# Side-chain swaps in a minibinder against a PadR family regulator

The surface covered by the binder was mostly helical, a stretch of methionine, isoleucine and aromatic side chains bordered by charged ones. It belonged to a PadR family transcriptional regulator from Thermoplasmata.

Target sequence: MKSMLKMFILKHLSSKPMSGYDIMKEWEQILGYKPSAGAVYPTLKGLENDGFIKGVKKGRKTLYHLTPKGKNFIEEIIKIKQEFYEKMHSHILATAEIFNDRDLKMFCKREGMFKKYPLLLKIILKLEEIEEEKVRAILKKIYEELKKCKGLRKCKGKL

Starting binder, 92 residues: DDDDDDSFILVFELEQIMRKIVEAYFQLRIRRVLDDGGDDDMFERIYRARDFFLKEISDIVEEHHGNLDDLVDALLRLFVRIAVELADDDRR

Modelled complex:
């Protein structure tokens, strides 16, 4: 809860200034349960004392903003997370080849395709909601359109 | 002994990434068993393995949160252990 709440606050403040009430409301909307005010406000105070955020009074409420330190911290976390994800993906690819594991190979292809084409995941989820005969008709149409495409992707390296 | 908020938040974020990856892989595995006509015993074993490895992530974080390089290395090696465990099941 502690680290999750800190990161939630910092991530949402990177988009716009928010009050403690706005943060609790957003938490409930996304996670489906209400955080304790007894956890949220001390966390906001801790983040402000550490210099990551700054509260500015606006009428009856306090709006919190990221400081330059808070913005830099979020940017560093994003970089490190991206580096970790890239290392993990390379490691999973290597493992899939060493063990010739078809499920790992499919996992790597799926994760790479979804990251490159986010619409693909939305399409798959939508297809799960409709009748199988309609799915098959849609997939047939998609495949016929793909067959019309001529630019085959080249695979660099040894084959 | 790492009470630095910066280190603690990063450790949490890496843990969440690892959990999402492991859950996504096991979900793919479950769907393949469904397609191949697996029974309740096969599903129970896969869910039990998933829960075991999700707990291993927590144990790795608790042990290695004080050194980022050690934490990253342990999380990377965990995925090899998952692949080996599931490959052994397929050989039966």

Every structure and effect described here came from computational prediction, not measurement. The binder met the target with its first and third helices. Each variant was made from the best design so far, called the baseline. Residues belong to the binder unless marked as the target's.

1. Basically, D5Y with E13D pushed predicted binding downward. In the first helix, D5 had formed a salt bridge with target K6, while E13 had paired with target K81 and lain against target M7. The variant could not be placed reliably, so weakened charge pairing was only a possible explanation. The starting design remained the baseline.

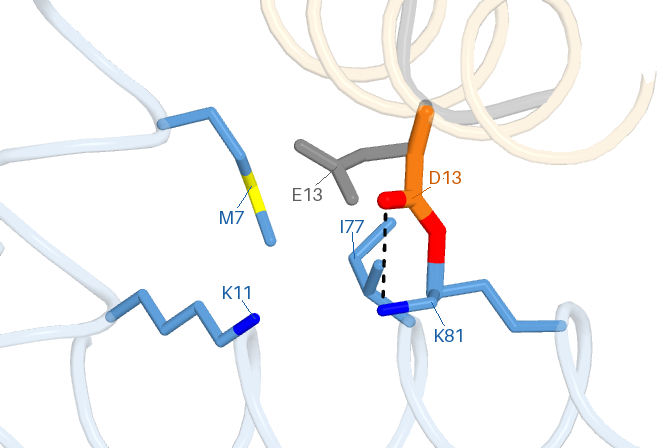
E13D is shown with the old side chain gray, the new one orange, and target M7, K11, I77 and K81 blue. Dashes in these pictures mark polar contacts in a single prediction; the discussion ignores those that don't recur across predictions.

2. Applied to the baseline, A24T and V84A favored binding in the model, and both were kept. Position 24 still rested on target F107, and position 84, in the third helix, on target F99. Elsewhere, Y25 gained a hydrogen bond to target D101. A subtle shift in fit may have helped, but neither swap could be credited alone.

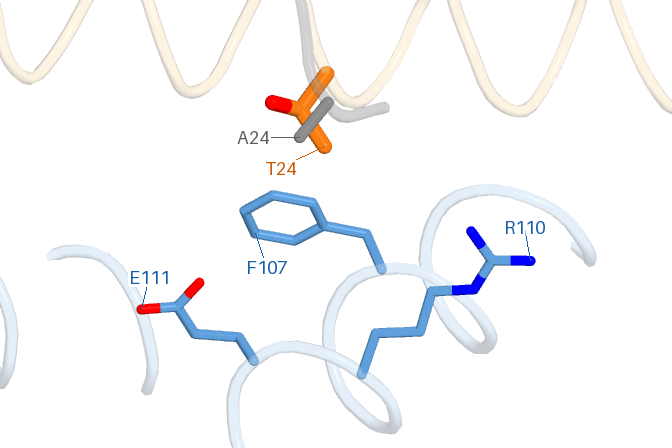
A24T is shown with target F107, R110 and E111.

3. If the binder took on D2S and R29K, its engagement was predicted to be preserved. S2 reached target D50, where D2 had lacked a steady partner. K29 kept arginine's salt bridge to target D103 but not the one to target D101. Neither swap was carried forward.

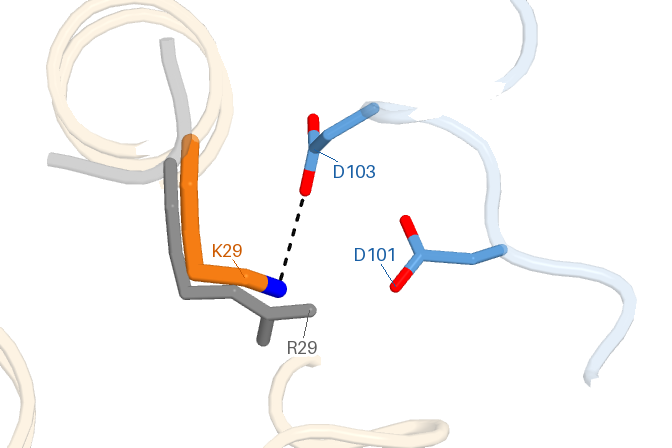
R29K is shown with target D101 and D103.

4. Given D6R, F8E and L10I, the model expected improved binding, and this variant became the baseline. D6 had touched target F52 and sat near the like charge of target D50. R6 instead lay on target F73 and paired with target E76, plausibly trading repulsion for attraction. I10 added target F73 to leucine's contact with target I80, while position 8 stayed peripheral. D2 also gained a salt bridge to target K69.

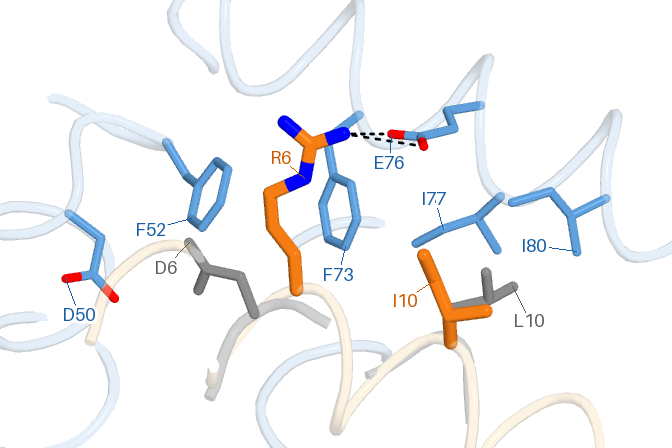
D6R and L10I are shown with target D50, F52, F73, E76 and I80.

5. Once S7N and R29K were made, the binder was expected to grip about as tightly as the baseline, which stayed in place. Position 7 had no lasting contact in either form, and lysine supplied the same positive charge as arginine opposite target D103.

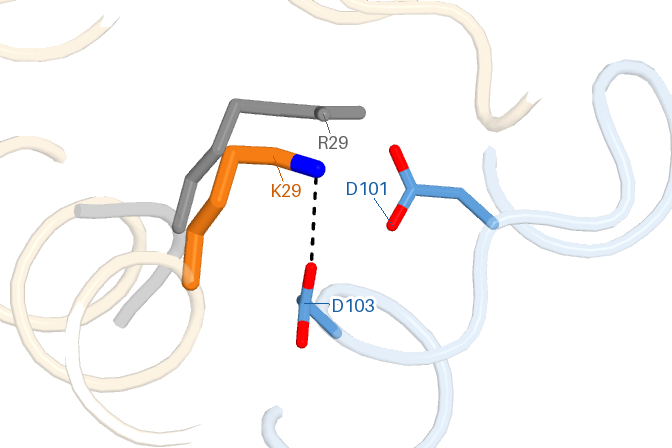
R29K appears beside target D101 and D103.

6. Carrying I9L, R29K and F52E, the binder was essentially unchanged in predicted binding. L9 kept isoleucine's contacts with target K6, M7 and F73 and added target S3. K29 still paired with target D103, and position 52, in the second helix, remained off the interface. Extra contact brought no evident benefit, and the swaps were dropped.

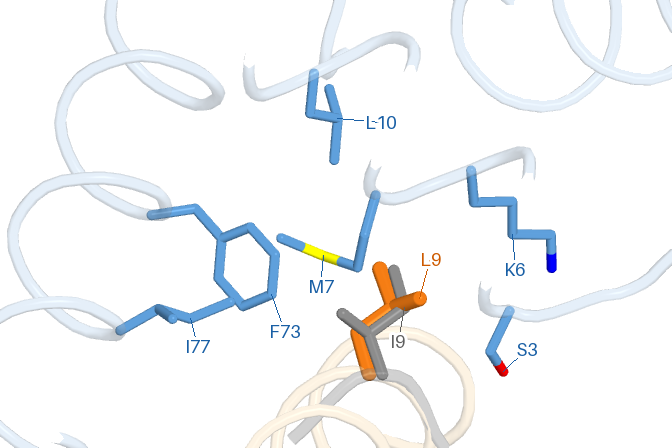
I9L is shown with target S3, K6, M7 and F73.

7. Together, I10M, V72Q and R77W pushed computed binding downward and were discarded. M10 retained target F73 and I80 and reached target E76, while position 77 still only grazed target H91. Q72 put a polar amide against target F84, where valine had offered hydrocarbon. That mismatch may have mattered, as may the lost packing of I9 on target M7 and of Y25 on target D101.

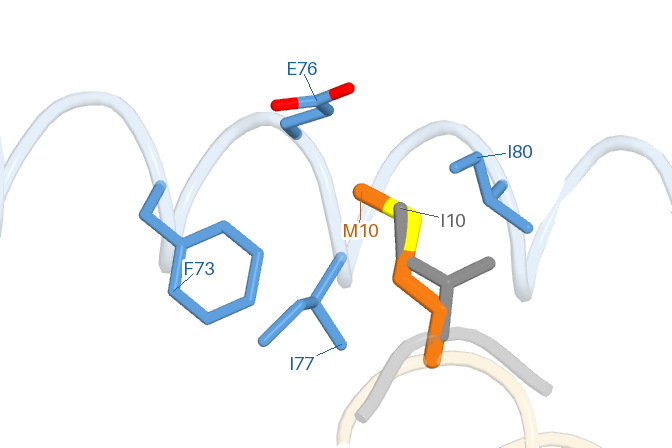
I10M is shown with target F73, E76, I77 and I80.

8. Applied to the baseline, I9L and F12Y were binding-neutral in the model and were not kept. L9 again reached target S3. Y12 held phenylalanine's contacts with target S3 and M4 and added target M7, suggesting that either aromatic ring suited this methionine-rich patch.

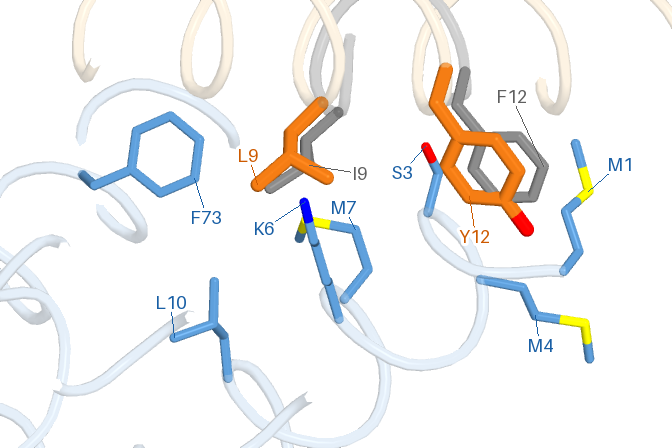
I9L and F12Y are shown with target S3, M4, K6, M7 and F73.

9. If the binder took on D5N and M18L, its modelled engagement was preserved, so the baseline stood. N5 hydrogen-bonded to target K6 and D50. Losing aspartate's charge removed both attraction to the former and repulsion from the latter, which perhaps cancelled out. L18 leaned on target M88 as methionine had.

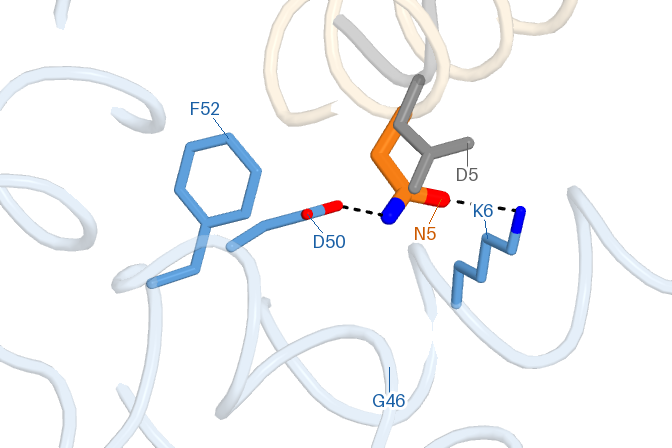
D5N is shown with target K6, D50 and F52.

10. Given D1S, I9L and M18F, the model expected improved binding, and all three were adopted. Position 1 stayed out of steady contact, and L9 added target S3 as before. F18 spanned target F84 and M88, where methionine had met only the latter, and E13 gained a salt bridge to target K11. Since earlier I9L variants had been neutral, the new ring was a plausible contributor, though it was never tested alone.

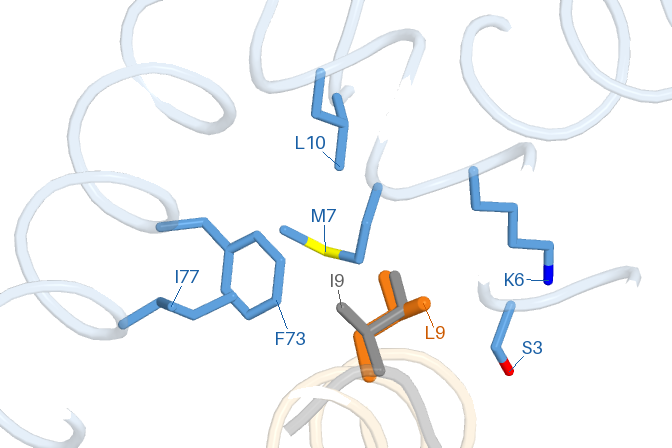
I9L appears among target S3, K6, M7 and F73.

11. Once D5T and L75F were made, the binder was predicted to grip more tightly, and both entered the baseline. T5 gave up the salt bridge to target K6, but hydrogen-bonded to target D50 instead of repelling it and nestled against target F52. F75 packed against target F84, which leucine had only brushed. Either change, or both, could have produced the gain.

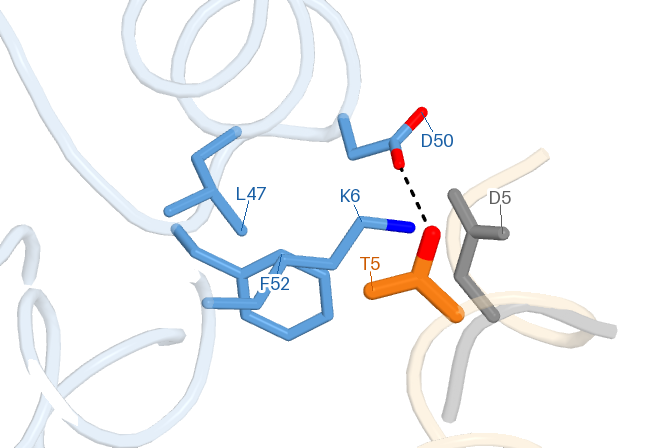
D5T is shown with target K6, L47, D50 and F52.

12. Carrying T5Y and L68I, the binder was impaired in predicted binding, and the baseline held. Y5 touched target K6, L47 and F52 but lost the hydrogen bond to target D50, and D2 no longer packed against target D50 and F52. I68 lost a glancing contact with target I80. Both variants containing Y5 had now fared worse, hinting that the ring was too bulky here.

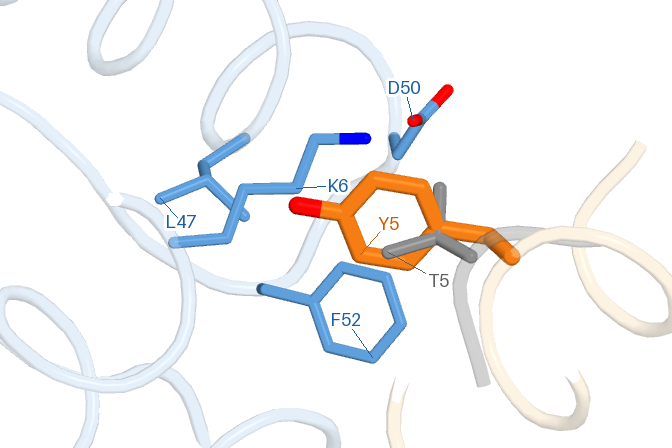
T5Y is shown with target K6, L47, D50 and F52.

13. Basically, F12G, R29K and N67D drove modelled binding downward and were dropped. Glycine, having no side chain, surrendered the ring's packing against target M4 and M7 and scarcely reached target S3. K29 kept its salt bridges to target D101 and D103, and loop position 67 stayed off the interface, leaving the missing ring as the likeliest cause.

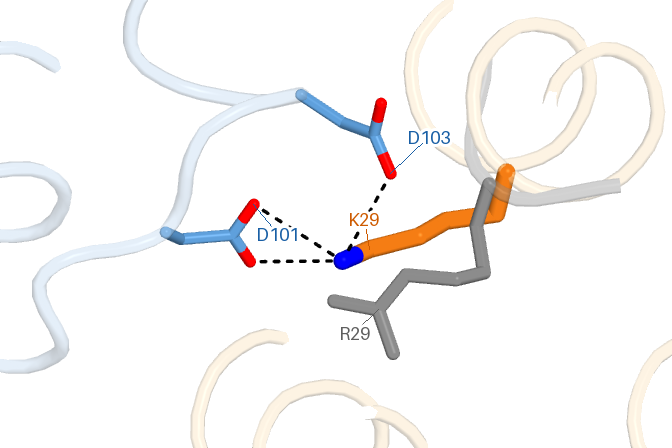
R29K is drawn with target D101 and D103.

14. Applied to the baseline, F12V, E13K and L14M strongly disfavored predicted binding, and none was kept. V12 lost target M4 and M7. E13 had paired with target K11 and K81, whereas K13 set a positive charge beside the latter. M14 kept target F84 but lost target I80 and K81. Poorer packing and repulsion probably compounded each other.

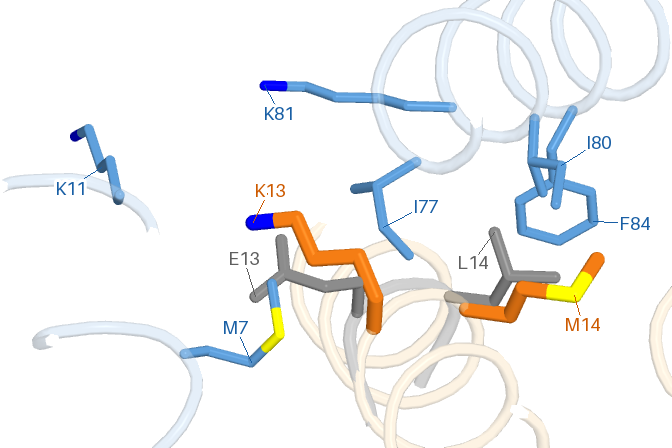
E13K and L14M are shown with target M7, K11, I80, K81 and F84.

15. If the binder took on R6N and F12Q, its engagement was expected to be severely impaired. N6 still touched target F73 but lacked the salt bridge to target E76, and polar Q12 lost target M4 and M7. T5 also let go of target D50 and F52, suggesting that this end of the helix had loosened. The baseline was retained.

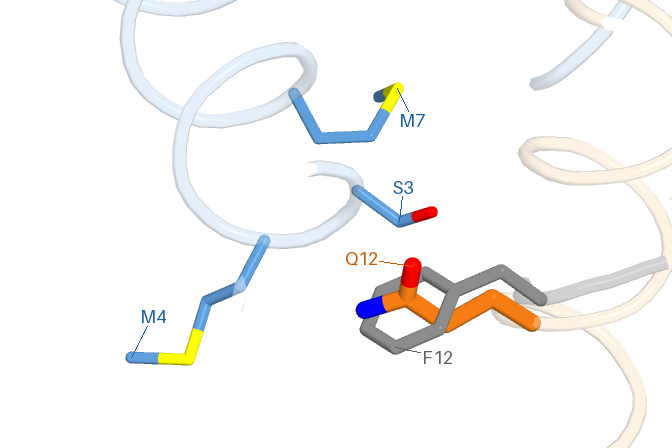
F12Q is shown with target S3, M4 and M7.

16. Given L9Q, I10V and A83Q, the model expected greatly diminished binding, and the swaps were discarded. Q9 hydrogen-bonded to the backbone of target S3 but lost target K6 and M7. The shorter V10 lost target F73, and Q83 met target T95 where alanine had met target F99. The new hydrogen bond apparently could not repay the lost nonpolar packing.

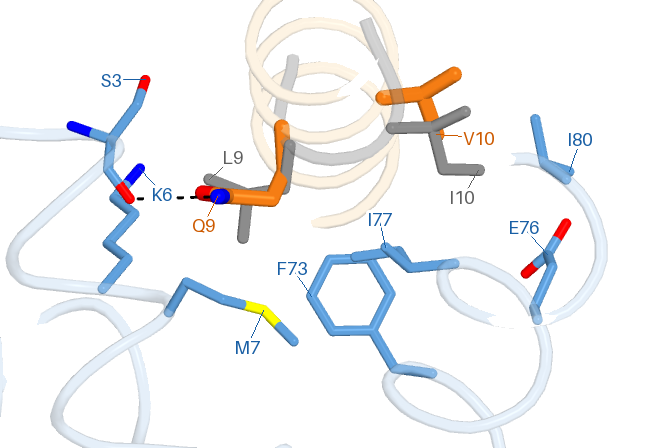
L9Q and I10V are shown with target S3, K6, M7, F73 and I80.

The best design was variant 11, predicted to bind far better than the start, with a confidently modelled interface. It carried D1S, D5T, D6R, F8E, I9L, L10I, M18F, A24T, L75F and V84A.

Final sequence: SDDDTRSELIVFELEQIFRKIVETYFQLRIRRVLDDGGDDDMFERIYRARDFFLKEISDIVEEHHGNLDDLVDAFLRLFVRIAAELADDDRR

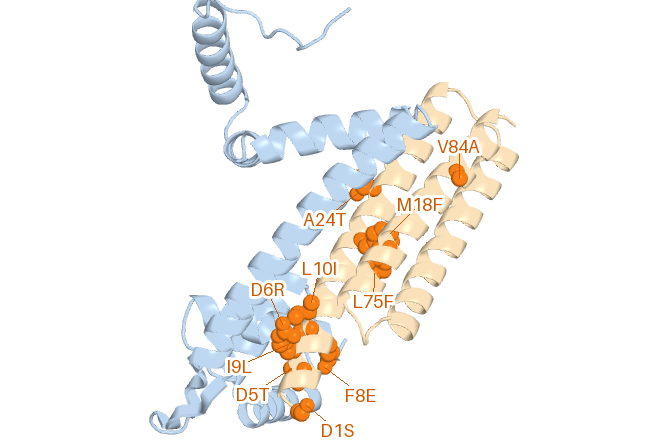
The final complex is shown with the target pale blue, the binder pale orange, and side chains that differ from the start as orange spheres.

Because swaps came in groups, the target's preferences at single positions remained inferences. The predictions favored a nonpolar face on the first helix: leucine or isoleucine at 9 and 10 against target M7, F73 and I80, an aromatic ring at 12 over target M4 and M7, and leucine at 14. Phenylalanines at 18 and 75 suited target F84. Along the third helix, L76 and F79 met target H91, while V80, A83 and A84 covered target F99.

Around that face, the predictions favored complementary polar groups: threonine at 5 for target D50, arginine at 6 for target E76, glutamate at 13 for target K11 and K81, and arginine or lysine at 29 for target D103. They disfavored variants with tyrosine at 5, a small or nonaromatic polar residue at 12, a shortened or positive side chain at 13, or glutamine at the nonpolar positions 9, 72 and 83.